Single-residue changes in a minibinder against a ribonuclease P protein

The starting design is a 66-residue minibinder with three helices, set against the protein component of ribonuclease P from Bacteroidota. Its first helix lies across the target's strands, while its third helix and C-terminal end sit near a target helix and a basic loop. All structures and changes in binding described here are predicted, and none is measured.

Target sequence: MQKAERLSSKKEIALLFKAGQNFFIAPLQVIYLHNQNLSENLLQAAFTVSKRKMPLAVNRNRIKRLMREAYRLNNSELKALLLEKKIPLSVVFIYTGNNLTTFNEIENKFKLVLKRLHATFSSDK

Starting design: MTEEEKDELEQAIFAATISLMMAHFRANGVNPESIKEFEEIFRVVQKFVKKRYGIDIDIEDYRDLL

Predicted complex (target, then binder):
């Protein structure tokens, strides 16, 4: 994932938690914000995994890699919509599962999450 | 309760807790004091949910991002 597509600013992440919206499609908690501070990329994302449910760092890093790949492979329609409507969006994806998962399983959930985001901003003006 | 019912309830409570956290930060800003205040509120919710439903919940993930 390109550096410009990473949501890494503490200020922007704090704004997302302060002013954003959220939904849950198990095992993914999603927090998002129509973020006017994005300058070049209209879609920035961050990925995290629950330390309580996944105590081993190696397993959390594996899940993060699977999430980033699932997101990267499936975000093109959302990117196109956001570009067309000029909507800067920041998103945090939180994995809340207790166990490792397969790429195919997490990809299917990312397709649902990204489709819901697409639907949300399709109706946005 | 079945395991599926517990999972559904846990997920609903987690989503509601995230919504409460965001409302708290909307009202008070995101800073060390408001984060600490929310953690105190969360511990009360966590104790209640554990006692009432036998469910452990955690929102530690937001701290790693902030």
């Amino acid at each position: 994932m390109q550096k410009a597509e990473r949501l890494s600013s503490k200020k922007e992440i704090a704004l997302l938690f302060k002013a954003g919206q959220n939904f849950f499609i198990a095992p993914l908690q999603v927090i998002y914000l129509h973020n006017q501070n994005l300058s070049e990329n209209l879609l920035q994302a961050a990925f995290t995994v629950s330390k309580r449910k996944m105590p081993l760092a190696v397993n959390r890093n594996r899940i993060k890699r699977l999430m980033r790949e699932a997101y990267r492979l499936n975000n093109s329609e959302l990117k196109a919509l956001l570009l067309e409507k000029k909507i800067p969006l920041s998103v945090v994806f939180i994995y809340t599962g207790n166990n490792l998962t397969t790429f195919n399983e997490i990809e299917n959930k990312f397709k649902l999450v990204l489709k819901r985001l697409h639907a949300t901003f399709s109706s946005d003006k | 309760m079945t395991e599926e019912e517990k999972d559904e309830l846990e997920q609903a409570i987690f989503a509601a807790t995230i919504s409460l956290m965001m409302a708290h930060f909307r009202a008070n800003g995101v800073n060390p004091e408001s984060i600490k205040e929310f953690e105190e509120i969360f511990r009360v919710v966590q104790k209640f949910v554990k006692k009432r439903y036998g469910i452990d919940i955690d929102i530690e993930d937001y701290r790693d991002l902030l």

Along binder helix 1, Q11 rests on target F24, F14 on target T96, and I18 on target N22, Q29 and I31, while S19 forms a hydrogen bond with target N22. Binder M21, M22, Y62, L65 and L66 gather around target F17. At the basic loop, binder D58 lies against target R52, and binder D64 forms a salt bridge with target K51. Each variant changes a binder residue in the running best, which is initially the starting design.

(1) E40→K leaves predicted binding about the same. Position 40 is in binder helix 2, and neither the glutamate nor the lysine keeps a lasting contact with the target. The charge reversal probably falls too far from the interface to matter, and the starting design remains the running best.

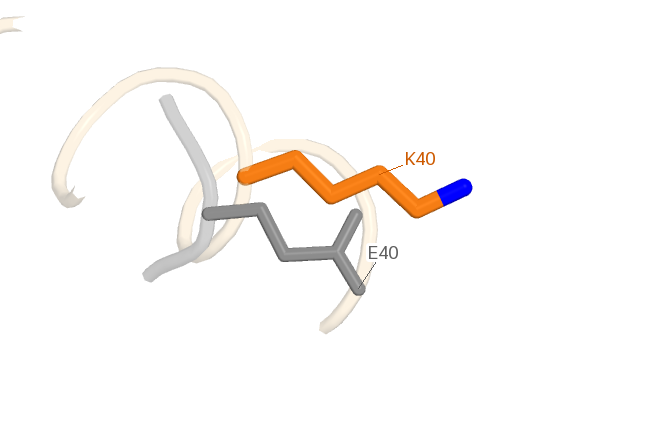
Close-up of E40→K, with the old side chain in gray and the new one in orange; target residues, blue in the close-ups, are here too distant to be drawn. The close-ups each come from a single predicted structure, whose polar contacts are dashed; the text follows the consensus of the predictions, so the two can differ.

(2) M21→A scores level with the running best. The methionine in helix 1 lies against target F17, and alanine still reaches that ring, which binder I18 and F25 now also touch. These neighbors may make up for the shorter side chain, which would explain why the length of methionine is dispensable. The change is not kept.

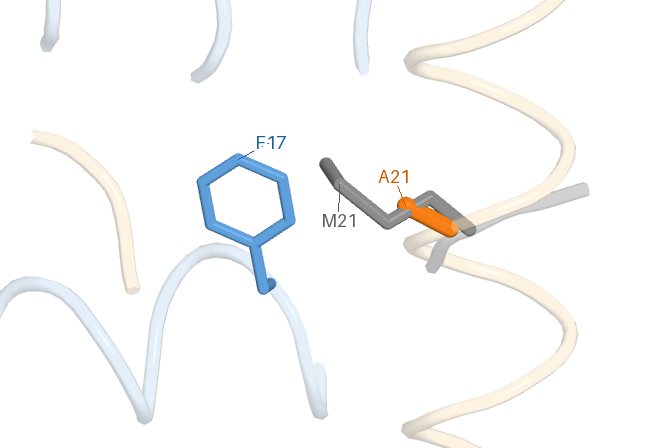
M21→A, shown with target F17.

(3) L65→D has no clear effect on predicted binding. The leucine in helix 3 contacts target F17 and T48, whereas the aspartate has no consistent partner on the target. Giving up a hydrophobic contact would ordinarily be expected to carry a cost, so the contacts do not explain the tie. L65 stays.

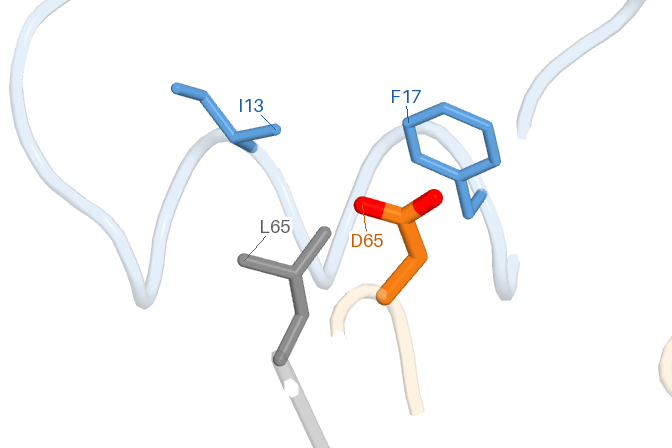
L65→D with target I13 and F17, the old binder overlaid on the new pose.

(4) M22→F is predicted to impair binding. From helix 1, the methionine reaches across target F17, G20, Q21, N22 and I31, where a target helix turns into a strand. The phenylalanine variant cannot be placed reliably on the target, so its contacts are unknown. A flexible chain plausibly follows this corner better than a rigid ring does, and M22 is retained.

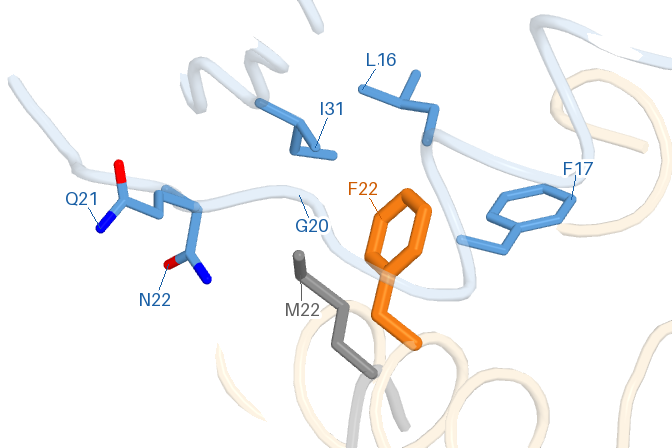
M22→F among target L16, F17, G20, Q21, N22 and I31.

(5) A15→P outperforms the running best in silico. The alanine in helix 1 only grazes target N22, F24 and Q29, while the proline settles against F24. Binder Q11 loses its own contact with that ring, and binder D61 gains a hydrogen bond to the backbone of target R52. Proline usually strains a helix, but its ring pairs well with aromatic side chains, and it may also adjust how the helix sits. P15 is carried forward.

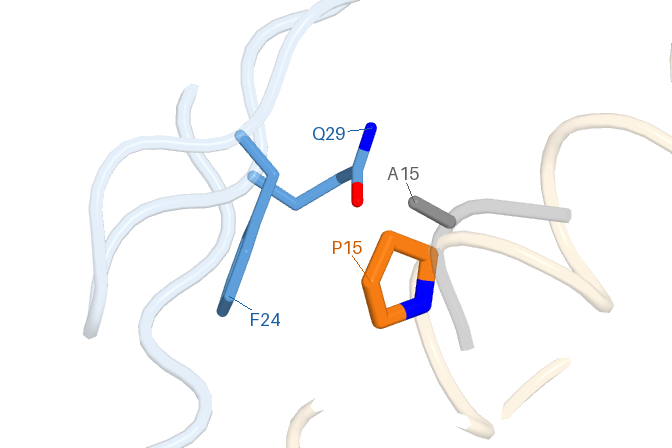
A15→P beside target F24 and Q29.

(6) With E10→K, predicted binding is essentially unchanged. The glutamate in helix 1 forms a salt bridge with target R52 and leans on target K53, and the lysine holds neither interaction. This suggests that the ion pair contributes little overall, as is common where water competes for the charges. The running best keeps E10.

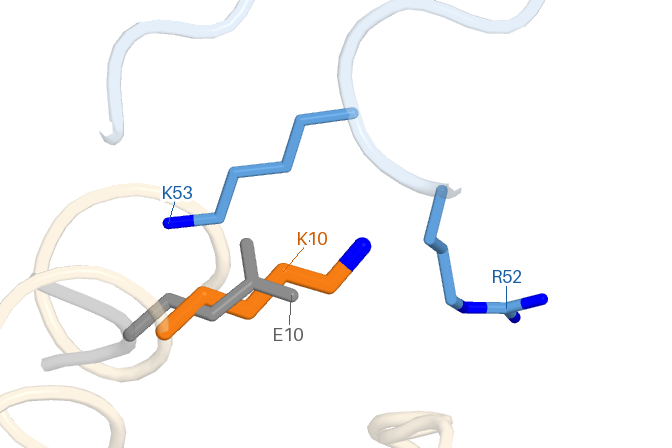
E10→K near target R52 and K53.

(7) S19→N scores about the same as the running best. In that design, the serine in helix 1 only brushes target N22, whereas the longer asparagine forms a hydrogen bond with it. The amide appears to fit, but its bond may simply replace one made with water. The change is not adopted.

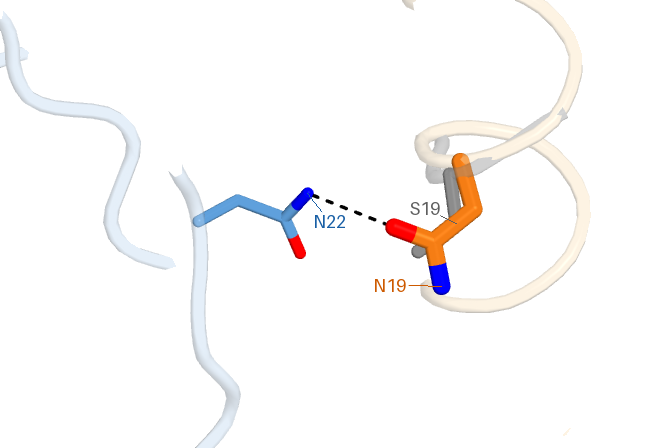
S19→N opposite target N22.

(8) The D7→Y variant is predicted to bind far more tightly. Near the start of helix 1, the aspartate hardly reaches target N98, while the tyrosine lies against this loop residue. Binder Q11 now contacts target F24 and T96, binder D56 replaces E10 in a salt bridge with target R52, and binder D64 no longer rests on target K51. The broad ring probably extends the interface and helps seat this end of the helix. Y7 joins P15 in the running best.

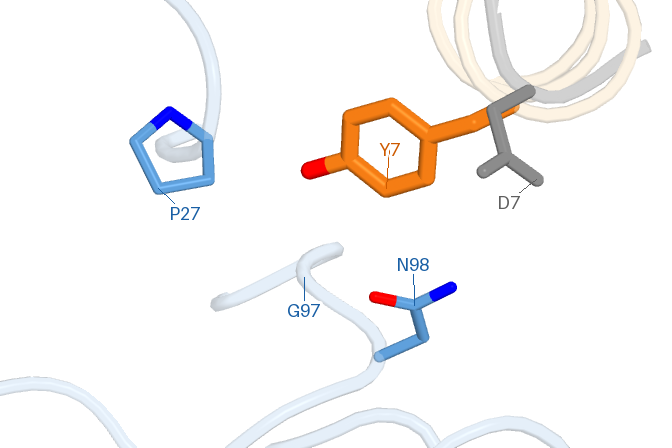
D7→Y with target P27, G97 and N98.

(9) S19→L scores far below the running best. The serine makes only marginal contact with target N22, yet with leucine the binder has no dependable modelled position on the target. Since asparagine, of similar size, is tolerated in the earlier design, bulk alone is an unlikely cause. A nonpolar branch may be a poor neighbor for the amide of target N22. S19 is kept.

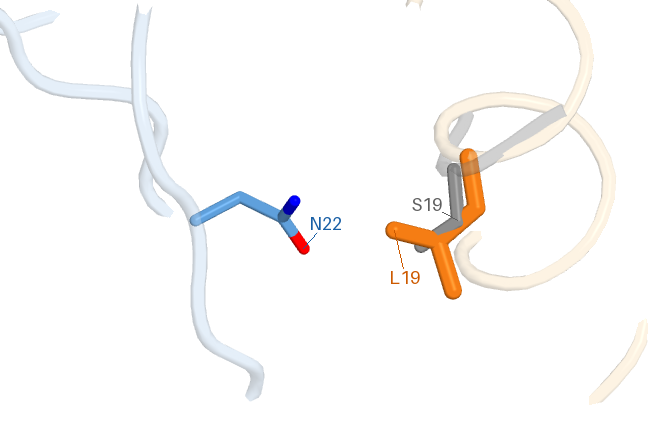
S19→L next to target N22.

(10) P15→A, which restores the starting residue, makes predicted binding much weaker. Alanine still touches target F24, so that contact alone does not account for the benefit of proline. Elsewhere, binder F14 loses target Q29, binder F25 loses target F17, and binder V30 shifts from target A14 to K18. These scattered differences suggest that proline influences the seating of helix 1 as a whole, even with Y7 present. P15 remains.

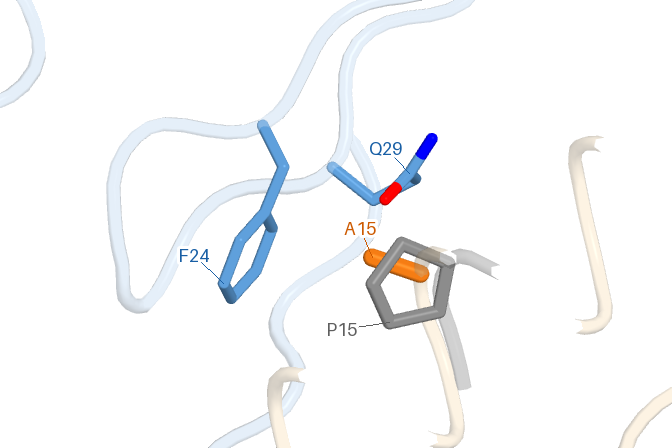
P15→A, shown with target F24 and Q29.

(11) L66→W underperforms in silico by a wide margin. The C-terminal leucine rests on target F17, and its backbone forms a hydrogen bond with target K10. Tryptophan merely skims target I13 and F17. At the basic loop, binder D61 takes over the salt bridge to target R52 from binder D56, but loses its packing on target S50 and its bond to the backbone of target K51. The large ring seems unable to take the place of leucine, and the change is dropped.

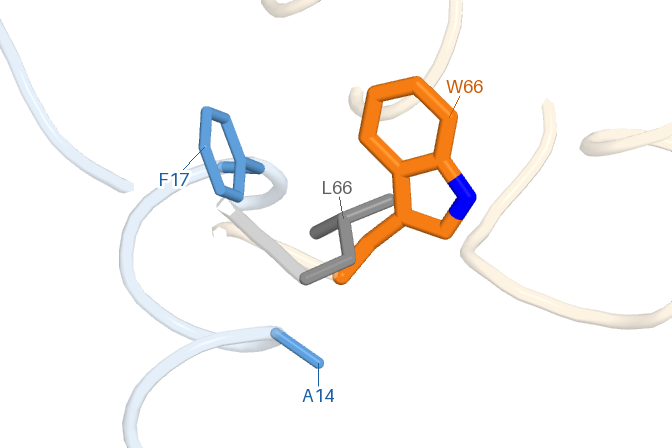
L66→W beside target A14 and F17.

(12) L66→T is predicted to impair binding severely. Threonine keeps no stable contact with the target, giving up both F17 and K10. Binder F25 also parts from target F17, binder D56 loses its salt bridge to target R52, and binder D61 no longer presses on target S50. With both a smaller polar residue and a larger aromatic one disfavored, the position appears to suit a medium-sized aliphatic side chain. L66 is retained.

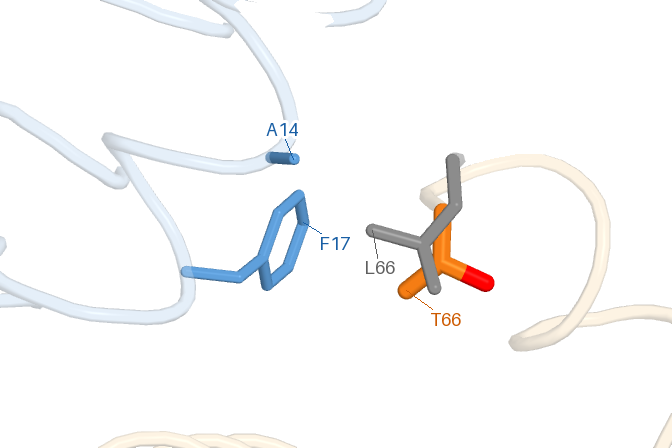
L66→T with target A14 and F17.

(13) After L65→F, predicted binding is much weaker. In the running best, leucine contacts target F17, T48 and I94, and phenylalanine keeps F17 and I94 but not T48. Also lost are the packing of binder F25 on target F17, that of binder D61 on target S50, and the salt bridge from binder D56 to target R52. Because aspartate is tolerated here in the starting design, the cost more likely comes from the ring displacing its neighbors than from the missing leucine contact. The change is discarded.

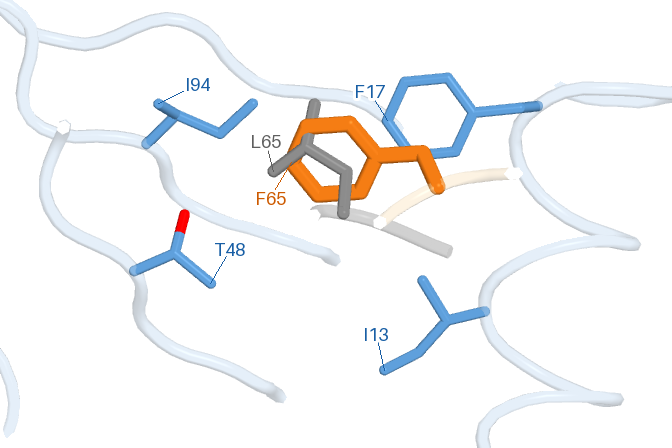
L65→F among target I13, F17, T48 and I94.

(14) D61→S scores below the running best. From helix 3, the aspartate lies against target S50 and R52, with hydrogen bonds to S50 and to the backbone of target K51 and R52. Serine has only a backbone hydrogen bond with target T48, while binder F25 loses target F17 and binder L65 loses target I94. A carboxylate can accept several hydrogen bonds and complements a basic loop, a role that a short, neutral hydroxyl probably cannot fill. D61 stays.

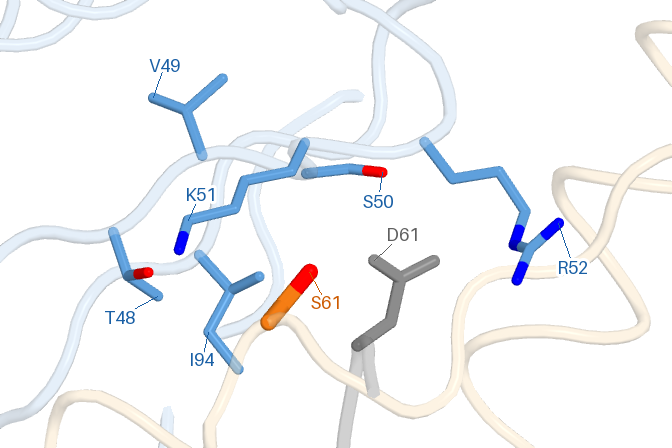
D61→S with target T48, V49, S50, K51, R52 and I94.

(15) D58→S is predicted to improve binding. Both side chains contact target R52 from the binder loop before helix 3. With serine, the salt bridge to R52 passes from binder D56 to D61, which gives up its packing on target S50 and its bond to the backbone of target K51. Binder V30 also gains contact with target K18. Removing a charge may ease repulsion among the clustered aspartates, although a similar exchange of partners accompanies L66→W, so the new salt bridge is not a sufficient explanation. S58 is carried forward with Y7 and P15.

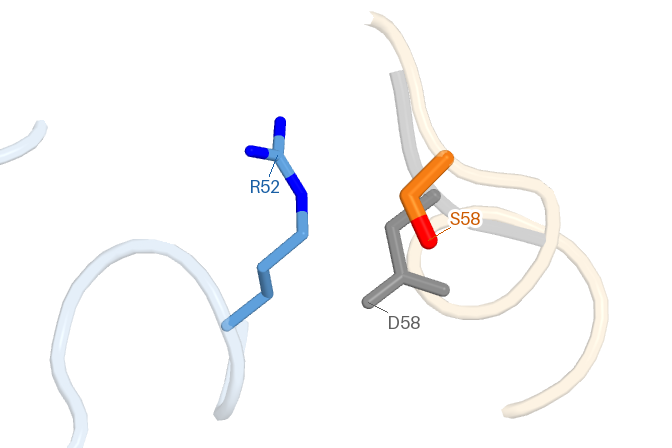
D58→S next to target R52.

(16) The I18→M variant is predicted to bind far more weakly. Isoleucine in helix 1 sits on target Q29 and I31. Methionine keeps both and adds target F17, and binder L65 gains target T48, so the contacts do not explain the loss. One possibility is that the compact, branched isoleucine fits the strand surface with less conformational cost than a long, flexible chain. I18 is kept.

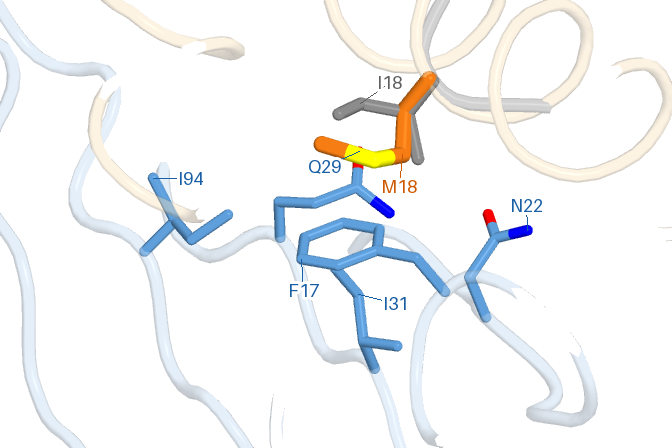
I18→M among target F17, N22, Q29, I31 and I94.

(17) Y7→H underperforms the running best in silico. Tyrosine lies along target G97 and N98, whereas histidine finds no lasting contact. Binder Q11, a helical turn away, also loses its packing on target F24 and T96 and its hydrogen bond to T96. The smaller, more polar ring, like the original aspartate, seems unable to hold this end of helix 1 against the loop. Y7 is retained.

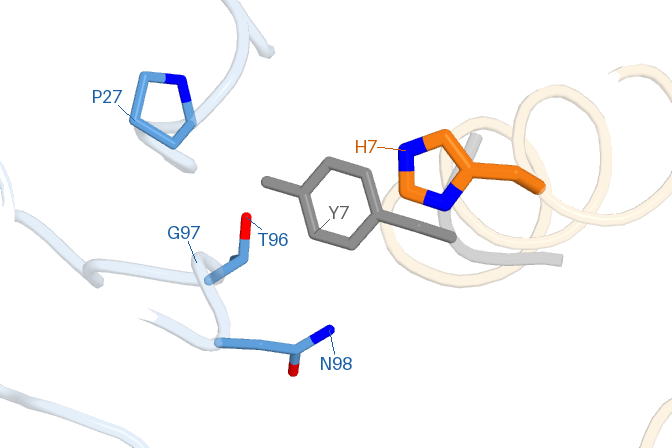
Y7→H with target P27, T96, G97 and N98.

The best design overall is D7→Y/A15→P/D58→S. It scores far above the starting design, and its interface is predicted with confidence.

Final design: MTEEEKYELEQAIFPATISLMMAHFRANGVNPESIKEFEEIFRVVQKFVKKRYGIDISIEDYRDLL

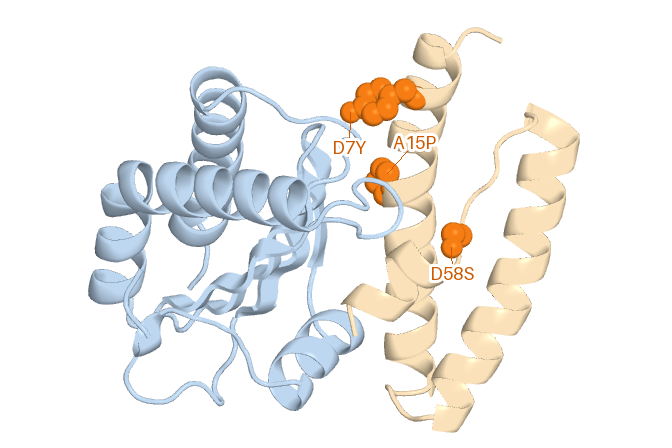
The whole final complex, with the target in pale blue, the binder in pale orange and the side chains changed by D7→Y/A15→P/D58→S as orange spheres.

Against this target, the predictions favor a binder helix seated closely along the strands. They prefer tyrosine at binder position 7 for target G97 and N98, proline at 15 over target F24, branched isoleucine at 18 on target Q29 and I31, and flexible methionine at 22 in the corner beside target F17. Binder Q11 and F14 add contacts around target T96, although neither is varied. Binder position 19, facing target N22, suits a small polar residue such as serine or asparagine.

Toward the binder's C-terminus, the predictions favor leucine at 66 against target F17, aspartate at 61 for target S50 and R52, and serine over another aspartate at 58. Binder positions 10, 21 and 40 tolerate the changes tried, and position 65 tolerates aspartate in the starting design. The changes to avoid, as computed, are aromatic rings at 22, 65 and 66, leucine at 19, methionine at 18, and the smaller replacements tried at 7, 15, 61 and 66.